Our starting design is a 68-residue minibinder that lays two helices and their connecting loop against an IPExxxVDY family protein from Flavobacteriaceae. Every structure and outcome here is a model's prediction, untested by experiment.

The target: MQAHKMLLDEVEEVDFKLIAIYANLEPYKMAFLLNRFLNLKLMRSRFDVDFNHKDVQAMYALFTYKDLANYRDYYLVSNKFKGKARKILNAGSLFLEEEVRPLEVNLIPQYKKVDFFLKIEENIEDQQVHQLVNLIGRIPQVQAAYKIHVDQLKSKQNLIFE

The starting design: SEEEKQKLIDEYYDELPELMEEASNEKLKELADIANYFEEISESGKITEEQVEAFYLIVKSVKKEIKQ

A model of the two together, with the target as the first chain:
């Protein structure tokens, strides 16, 4: 962990491509549509992406596809976790009371409105990324999609999946 | 000039993340389409003066909407 983080901080740029997707869909539906329209085989990862934000443990759905024929790895990850913050209000009382309020936490806070990221590693060039973005944008349930320049990310480490 | 056109495209793309976050949901597709078009033409290397002017007006319109 520490050595990996240090290498990331010392490398001028992380070598992956990133597509932002705006679609109000359940994660499994987003993966299904991407598989159909982009001819991928995204499958739900055994583990969600976990992040601790103060007193909230956020979990983001992750789907993966290792395309061995093209030497390319695909990762679809949710950017939004909807949870609840809870506070015990009357600690000195015989009756336990708590305040519950909705909480939405983003995996990448710089892009609050983005619903999903499609991360692509290894053998992919910009022209291929543009083709994927165009295909994603034609999916009827997708509001918008565009390529993110990874050098503009402030939280690149949040997209390193182990 | 081609250099001036490319500079305008670079400026728009640098501003795009903030524009997407501030824009209304109805404008997200328009902004994304502009960004995707800029990526496509910047790789092909040929941008017409008419295209640059159209993009500038669209970006200006979106920025005005965001400020309201």
């Amino acid at each position: 962990m520490q050595a990996h983080k240090m290498l990331l901080d010392e490398v001028e740029e992380v070598d992956f491509k990133l597509i932002a997707i705006y679609a109000n869909l359940e994660p499994y539906k987003m993966a299904f549509l991407l598989n159909r329209f982009l001819n991928l085989k995204l499958m739900r990862s055994r583990f969600d992406v976990d992040f601790n934000h103060k007193d909230v443990q956020a979990m983001y759905a992750l789907f993966t596809y290792k395309d061995l024929a093209n030497y390319r790895d695909y990762y679809l990850v949710s950017n939004k976790f909807k949870g609840k913050a809870r506070k015990i209000l009357n600690a000195g009382s015989l009756f336990l009371e708590e305040e519950v309020r909705p909480l939405e936490v983003n995996l990448i806070p710089q892009y609050k409105k983005v619903d999903f990221f499609l991360k692509i590693e290894e053998n992919i060039e910009d022209q291929q990324v543009h083709q994927l973005v165009n295909l994603i944008g034609r999916i009827p349930q997708v509001q918008a999609a565009y390529k993110i320049h990874v050098d503009q990310l402030k939280s690149k480490q949040n997209l390193i999946f182990e | 000039s081609e250099e001036e056109k490319q500079k305008l495209i670079d400026e728009y793309y640098d501003e795009l993340p903030e524009l997407m976050e501030e824009a209304s949901n109805e404008k997200l597709k328009e902004l994304a389409d502009i960004a995707n078009y800029f990526e496509e033409i910047s790789e092909s290397g040929k941008i017409t003066e008419e295209q640059v002017e159209a993009f500038y007006l669209i970006v200006k319109s979106v920025k005005k909407e965001i400020k309201q």

Along the binder's first helix, Tyr13 rests on target His149, Leu16 on Tyr146, Pro17 on Tyr111, Met20 on Tyr22 and Tyr146, and Glu21 on Lys112. The loop hydrogen-bonds to target Lys113, and the second helix runs from target Tyr22 past Tyr146 to His130 and Asp126. Throughout, Tyr22 and all residues numbered above 100 are the target's; the rest are the binder's. Each mutant is built from and compared with the best design so far, which we call the template.

## Ala23 in the loop

We begin with p.Ala23Lys, where the alanine's backbone hydrogen-bonds to target Lys113. The mutant ranks far lower, and no reliable pose emerges. A positive charge beside that lysine may be repelled, or the loop may lack room for a long side chain.

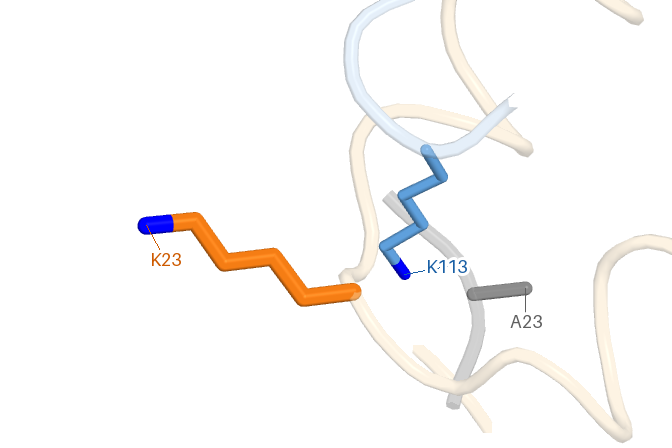
The p.Ala23Lys mutant is laid onto the template's pose, with the old side chain gray, the new one orange and target Lys113 blue. Each close-up shows one of several predicted models, with close polar atoms joined by dashes; only those that persist from model to model count as bonds in the text.

## Leu16 and Glu43

Next comes p.Leu16Thr/p.Glu43Arg. The leucine lies against target Tyr146, while the glutamate touches His130 and the similarly charged Asp126. The pair is predicted to be deleterious. Thr16 only grazes Tyr146, and Arg43 meets Asp126 and Gln127 but leaves His130. Either loss could outweigh the relief of charge repulsion.

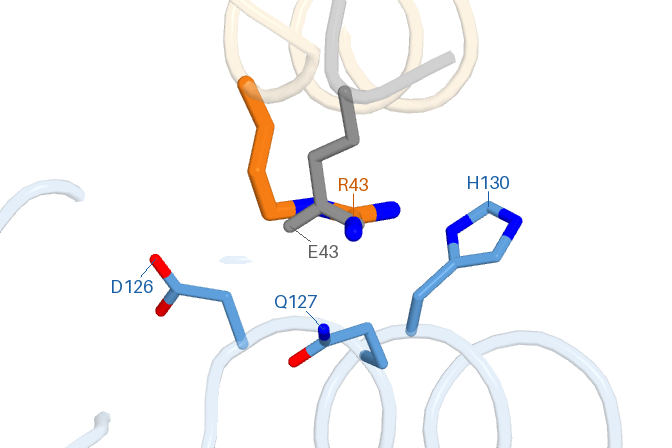
Here is p.Glu43Arg with target Asp126, Gln127 and His130.

## A shorter acid at 39

Glu39, on the second helix, sits against target His130 and His149 and hydrogen-bonds to the latter. With p.Glu39Asp we remove one methylene. This mutant outperforms the template in silico and replaces it. Aspartate keeps the same contacts; elsewhere, Glu21 settles against Lys113 and Ala32 eases off Tyr146. The contacts offer no clear explanation, though a less flexible side chain may cost less to hold in place.

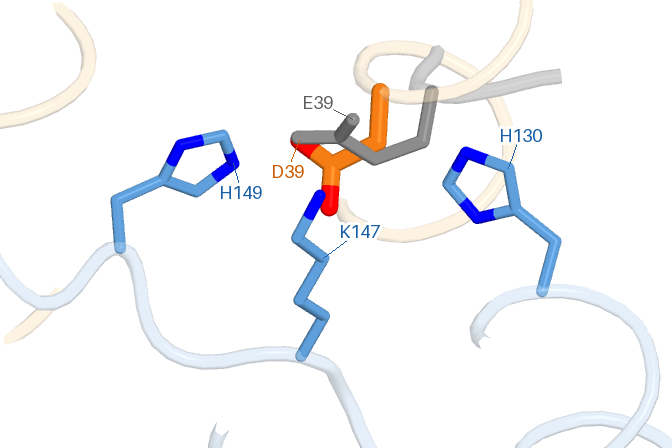
Target His130, Lys147 and His149 surround p.Glu39Asp.

## Asp14 and Asn36

In p.Asp14Asn/p.Asn36Asp, an acid and an amide trade places. Asp14 just brushes target Gln152, whereas Asn36 hydrogen-bonds to the backbone of Ala145 and leans on Tyr146. The swap is predicted to destabilize the complex greatly, leaving the binder's position uncertain. Aspartate cannot donate a hydrogen bond as asparagine does, which makes position 36 a suspect, but neither edit is tried alone.

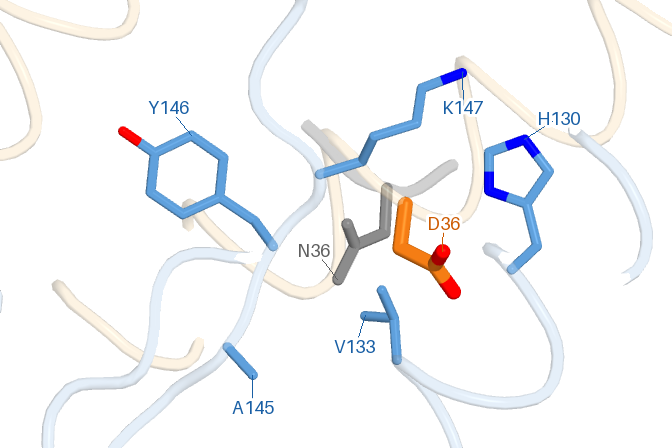
The p.Asn36Asp edit appears with target residues including Ala145 and Tyr146.

## Tyr13 on the first helix

Now take p.Tyr13Glu. In the current template, the tyrosine both contacts target His149 and hydrogen-bonds to it. The edit is predicted to be about neutral, so the template stays. Glu13 hardly reaches His149 or Gln152, while Ala32 regains Tyr146. Perhaps the ring contributes little here, or the recovered contact compensates.

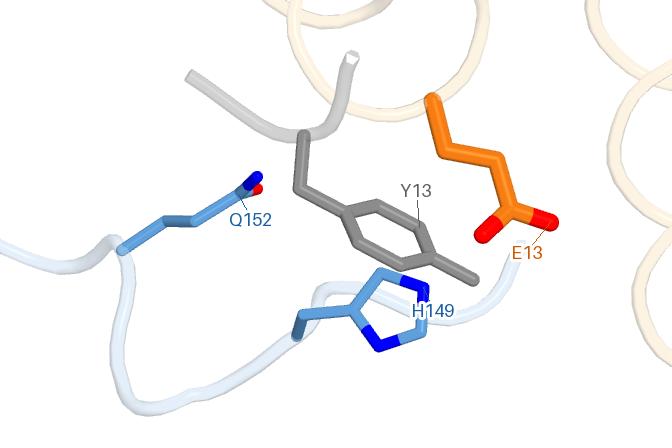
We see p.Tyr13Glu beside target His149 and Gln152.

## A ring at 39

The edit p.Asp39His replaces the acid that touches target His130 and hydrogen-bonds to His149. It ranks lower. His39 retains only His130, and both the Tyr13 hydrogen bond to His149 and a salt bridge from Glu43 to Lys147 disappear. A small carboxylate seems to suit this cluster of histidines and lysine better than another ring.

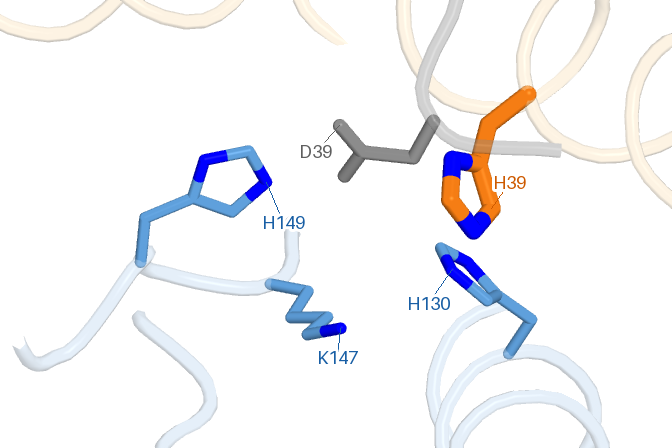
This view shows p.Asp39His with target His130, Lys147 and His149.

## Ser24 in the loop

Ser24 makes only glancing contact with target Lys113. What happens with p.Ser24Val? It is predicted to be strongly deleterious, with no dependable placement of the binder. So faint a contact does not explain that; possibly a branched, nonpolar residue disturbs the loop's shape.

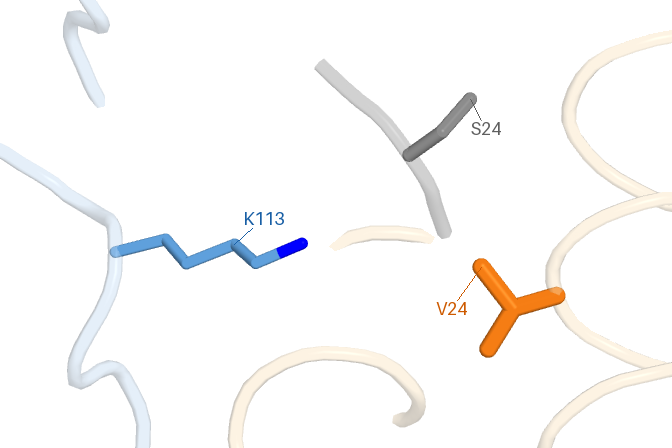
The p.Ser24Val mutant is overlaid on the template's pose near target Lys113.

## Tyr13 and Glu43

With p.Tyr13His/p.Glu43Gln, we change the tyrosine bonded to target His149 and a glutamate that now hydrogen-bonds to His130 and pairs with Lys147. The mutant underperforms in silico. His13 still touches His149 and adds a backbone hydrogen bond to Gln152, but Gln43 keeps only its contact with Asp126. Since position 13 tolerates glutamate, losing the acid at 43 is the likelier cause, though that remains an inference.

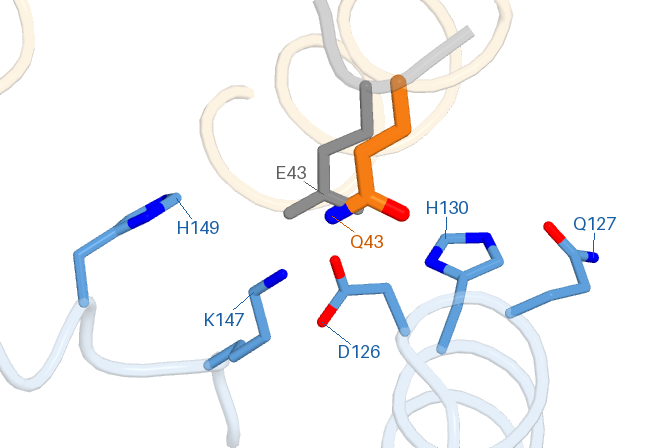
Target residues around p.Glu43Gln include Asp126, His130 and Lys147.

## Asp39 and Glu40

Two neighbouring acids turn hydrophobic in p.Asp39Leu/p.Glu40Ile. Asp39 engages target His130 and His149, and Glu40 skims His130. This pair ranks far lower and yields no trustworthy pose. Nonpolar side chains probably leave this polar patch without hydrogen-bond partners, although we cannot separate the two edits.

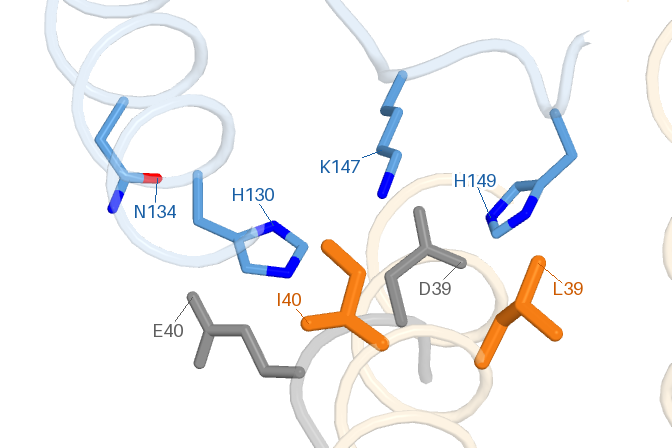
Laid onto the template's pose, p.Asp39Leu/p.Glu40Ile appears with target His130, Asn134, Lys147 and His149.

## Ala32 on the second helix

Consider p.Ala32Asp, at an alanine lightly touching target Ala144, Ala145 and Tyr146. The predicted destabilization is large, and the binder cannot be placed with confidence. A charge pressed against this strand would plausibly shed water without finding a partner.

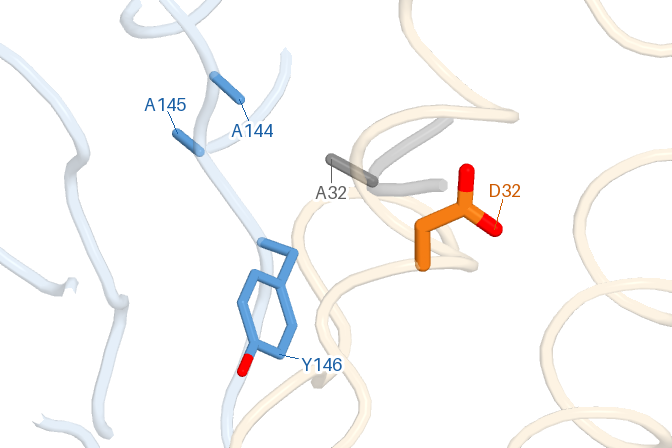
The p.Ala32Asp mutant is superimposed on the template's pose by target Ala144, Ala145 and Tyr146.

## Asp10 on the first helix

Asp10 has no lasting contact with the target, and p.Asp10Tyr puts an aromatic ring there. The edit is predicted to be beneficial and joins Asp39 in the template. Tyr10 lies against target His149 and Gln152, with a backbone hydrogen bond to the latter. Asp39 gains a salt bridge to Lys147 and Met20 a backbone bond to Lys113, although Tyr13 and Glu21 give up some contacts. The ring likely helps by extending the interface.

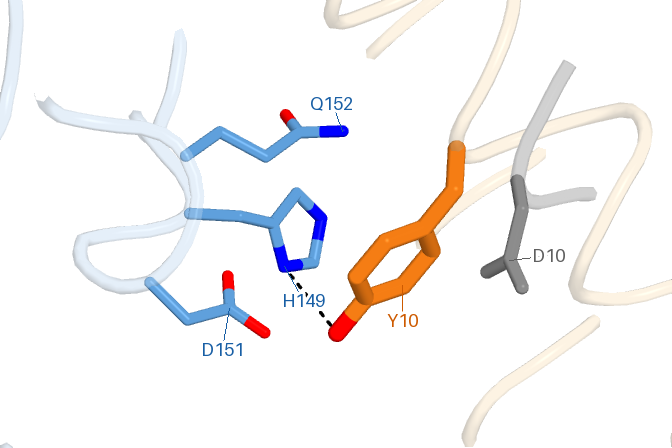
For p.Asp10Tyr, the old binder is laid onto the new pose beside target His149, Asp151 and Gln152.

## An amide at 21

Glu21 rests against target Lys112, and p.Glu21Gln removes its charge while preserving its size. The mutant ranks far lower. Yet Gln21 hydrogen-bonds to target Tyr22, Tyr146 and the backbones of Lys112 and Lys113. Meanwhile, Tyr10 loses its His149 contact and its bond to Gln152, and Leu16 leaves Tyr146. The local gains may come at the expense of how the rest of the helix sits.

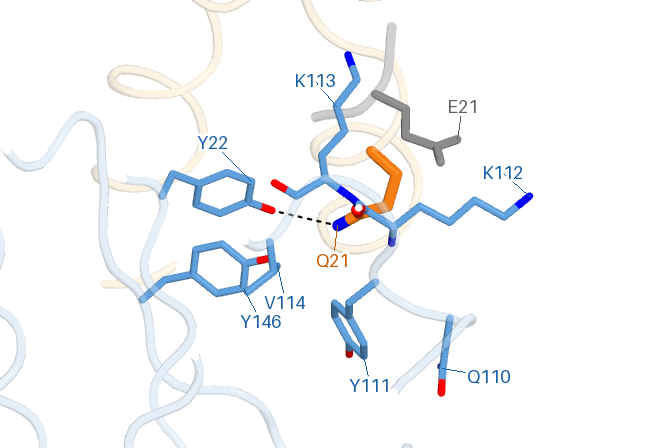
Here p.Glu21Gln is drawn with target residues including Tyr22, Lys112, Lys113 and Tyr146.

## Glu21 and Lys29

In p.Glu21Leu/p.Lys29Met, we replace that same glutamate on target Lys112, along with a lysine at the fringe of Gln143 and Ala144. The combination is predicted to be highly deleterious, and no convincing pose results. Leucine may fit poorly beside the target's lysines, but the methionine could also contribute.

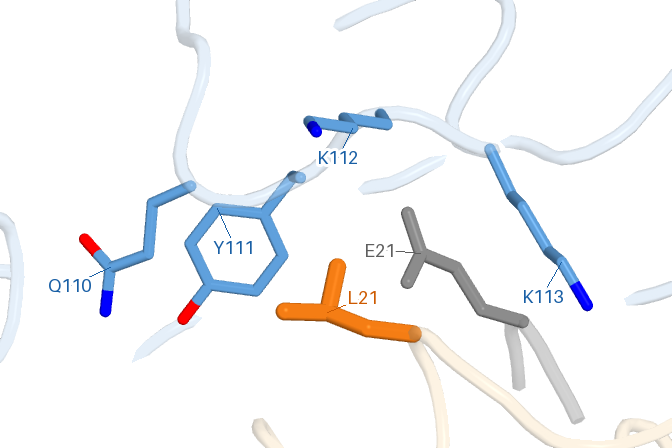
Target Gln110, Tyr111, Lys112 and Lys113 accompany p.Glu21Leu.

## Leu16 and Glu21

The mutant p.Leu16Ala/p.Glu21Met alters the residues lying on target Tyr146 and Lys112, respectively. It underperforms by a wide margin in silico. Met21 reaches target Tyr22, Tyr111 and Lys113, but Ala16 holds no stable contact, Met20 loses Tyr22, and Tyr10 slips off His149. Again, new contacts at 21 may be unsettling the helix, here with the smaller residue at 16 as another possible cause.

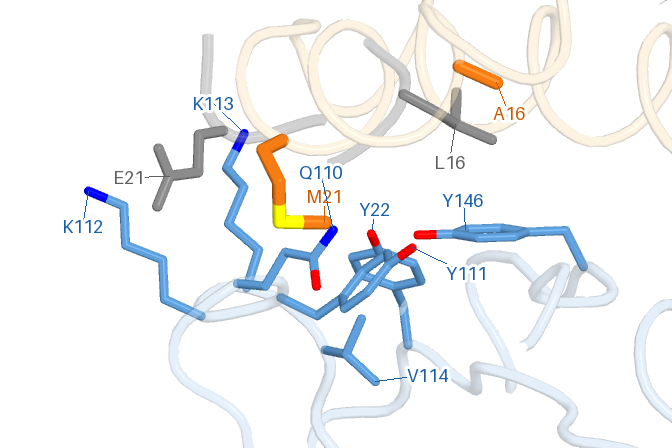
Both edits of p.Leu16Ala/p.Glu21Met appear with target residues including Tyr22, Tyr111, Lys113 and Tyr146.

## A ring at 43

On its own, p.Glu43Tyr replaces the acid that sits near target Asp126 and bonds to His130 and Lys147. It is predicted to destabilize the complex severely. Tyr43 touches Asp126 and Gln127 instead of making those bonds, and distant Tyr10 loses His149. Taken with the arginine and glutamine mutants, this suggests that the acid's partners are worth its proximity to a like charge.

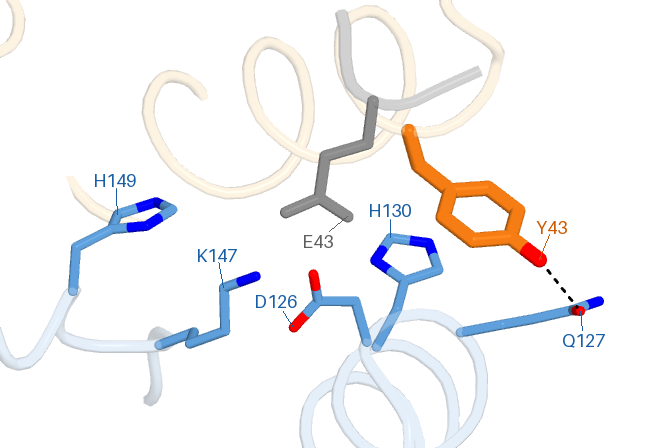
We see p.Glu43Tyr among target Asp126, Gln127, His130, Lys147 and His149.

## A smaller ring at 10

Tyr10 covers target His149 and Gln152, and p.Tyr10His makes its ring smaller and more polar. This mutant ranks lower. His10 scarcely meets Gln152, and Glu43 no longer nestles against His130. Like the original aspartate, histidine seems to lack the reach or surface that tyrosine supplies.

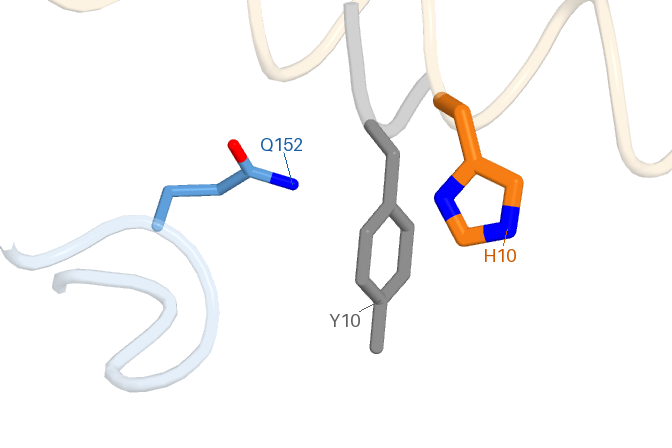
The old binder is overlaid on the new pose for p.Tyr10His, next to target Gln152.

## A branched chain at 21

With p.Glu21Ile, a branched hydrocarbon replaces the glutamate against target Lys112. The predicted effect is strongly deleterious. Ile21 contacts Gln110 instead, while Tyr10 comes away from His149 and Leu16 from Tyr146. Isoleucine probably suits this polar loop poorly and shifts the first helix.

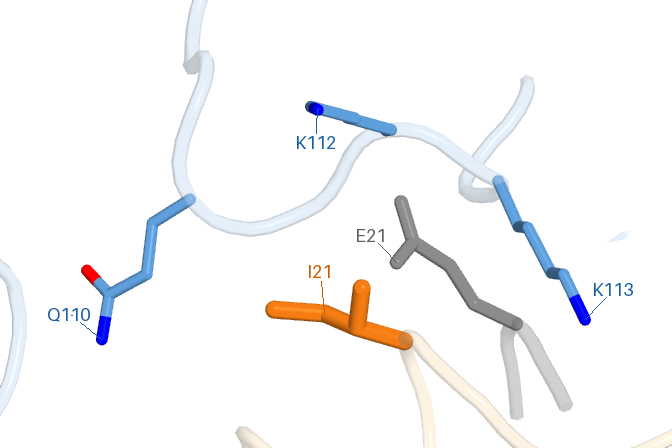
This close-up shows p.Glu21Ile with target Gln110, Lys112 and Lys113.

## Pro17 and Glu21

Now p.Pro17Ala/p.Glu21Gln changes the proline on target Tyr111 and, one turn along, the glutamate on Lys112. The pair ranks higher and becomes the template. Ala17 only brushes Tyr111 and Tyr146, and Gln21 makes the same hydrogen bonds as in the single mutant. This time Tyr10 stays on His149, Asp14 hydrogen-bonds to it, and Tyr13 bonds to the backbone of Lys147, although Leu16 still leaves Tyr146 and Tyr10 still loses its bond to Gln152.

Glutamine alone ranks far lower on the same template, so the alanine makes the difference between those two mutants. Removing a rigid proline may let the helix satisfy Gln21 while staying seated near His149. We do not know what the alanine would do alone.

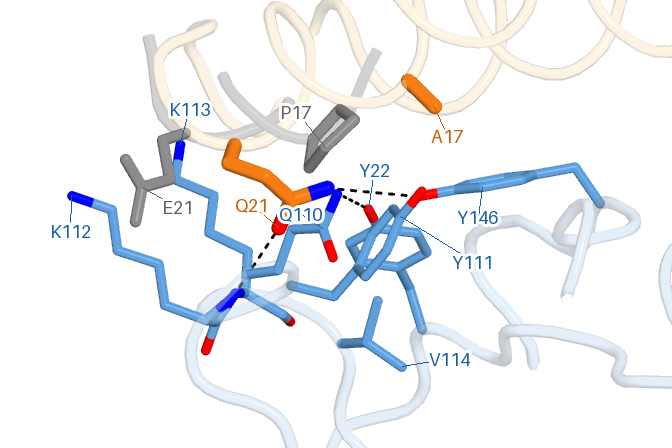
The p.Pro17Ala/p.Glu21Gln pair is shown with target residues including Tyr22, Tyr111, Lys112, Lys113 and Tyr146.

## What this target wants

That last mutant is the best overall. It carries p.Asp10Tyr/p.Pro17Ala/p.Glu21Gln/p.Glu39Asp, ranks far higher than the starting design, and has a confidently predicted interface.

The final design: SEEEKQKLIYEYYDELAELMQEASNEKLKELADIANYFDEISESGKITEEQVEAFYLIVKSVKKEIKQ

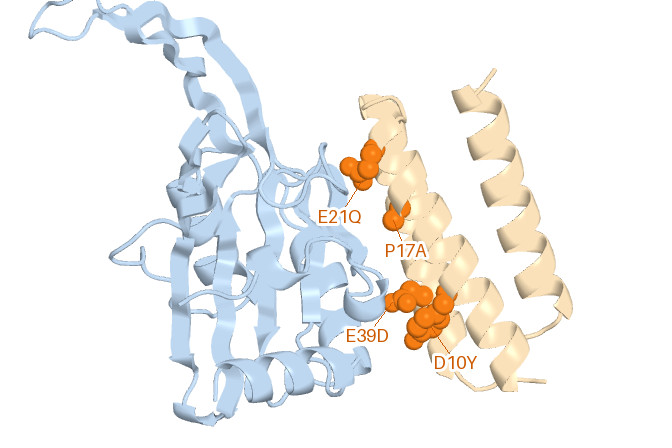
The whole final complex has the target in pale blue, the binder in pale orange, and side chains that differ from the start as orange spheres.

Around target His130, Lys147 and His149, the predictions favor acids on the binder's second helix: a short aspartate at 39 and a glutamate at 43, despite nearby Asp126. On the first helix, they favor tyrosine at 10 against His149, while position 13 appears more forgiving. At 21 they favor glutamine, bonded to target Tyr22, Tyr146 and the loop backbone, when alanine replaces proline at 17. With the proline present, every mutant that replaces Glu21 ranks far lower.

Across the middle, the best design retains hydrophobic Met20 and Leu28 on target Tyr146 and Tyr22, and the Asn36 amide bonded to the backbone of Ala145. The predictions also favor keeping the small residues at 23, 24 and 32. They argue against bulkier side chains in the loop, an acid at 32, and trading away the acids at 39 and 43. Above all, they favor judging an edit by the whole interface, since a residue can gain contacts while the design as a whole ranks lower.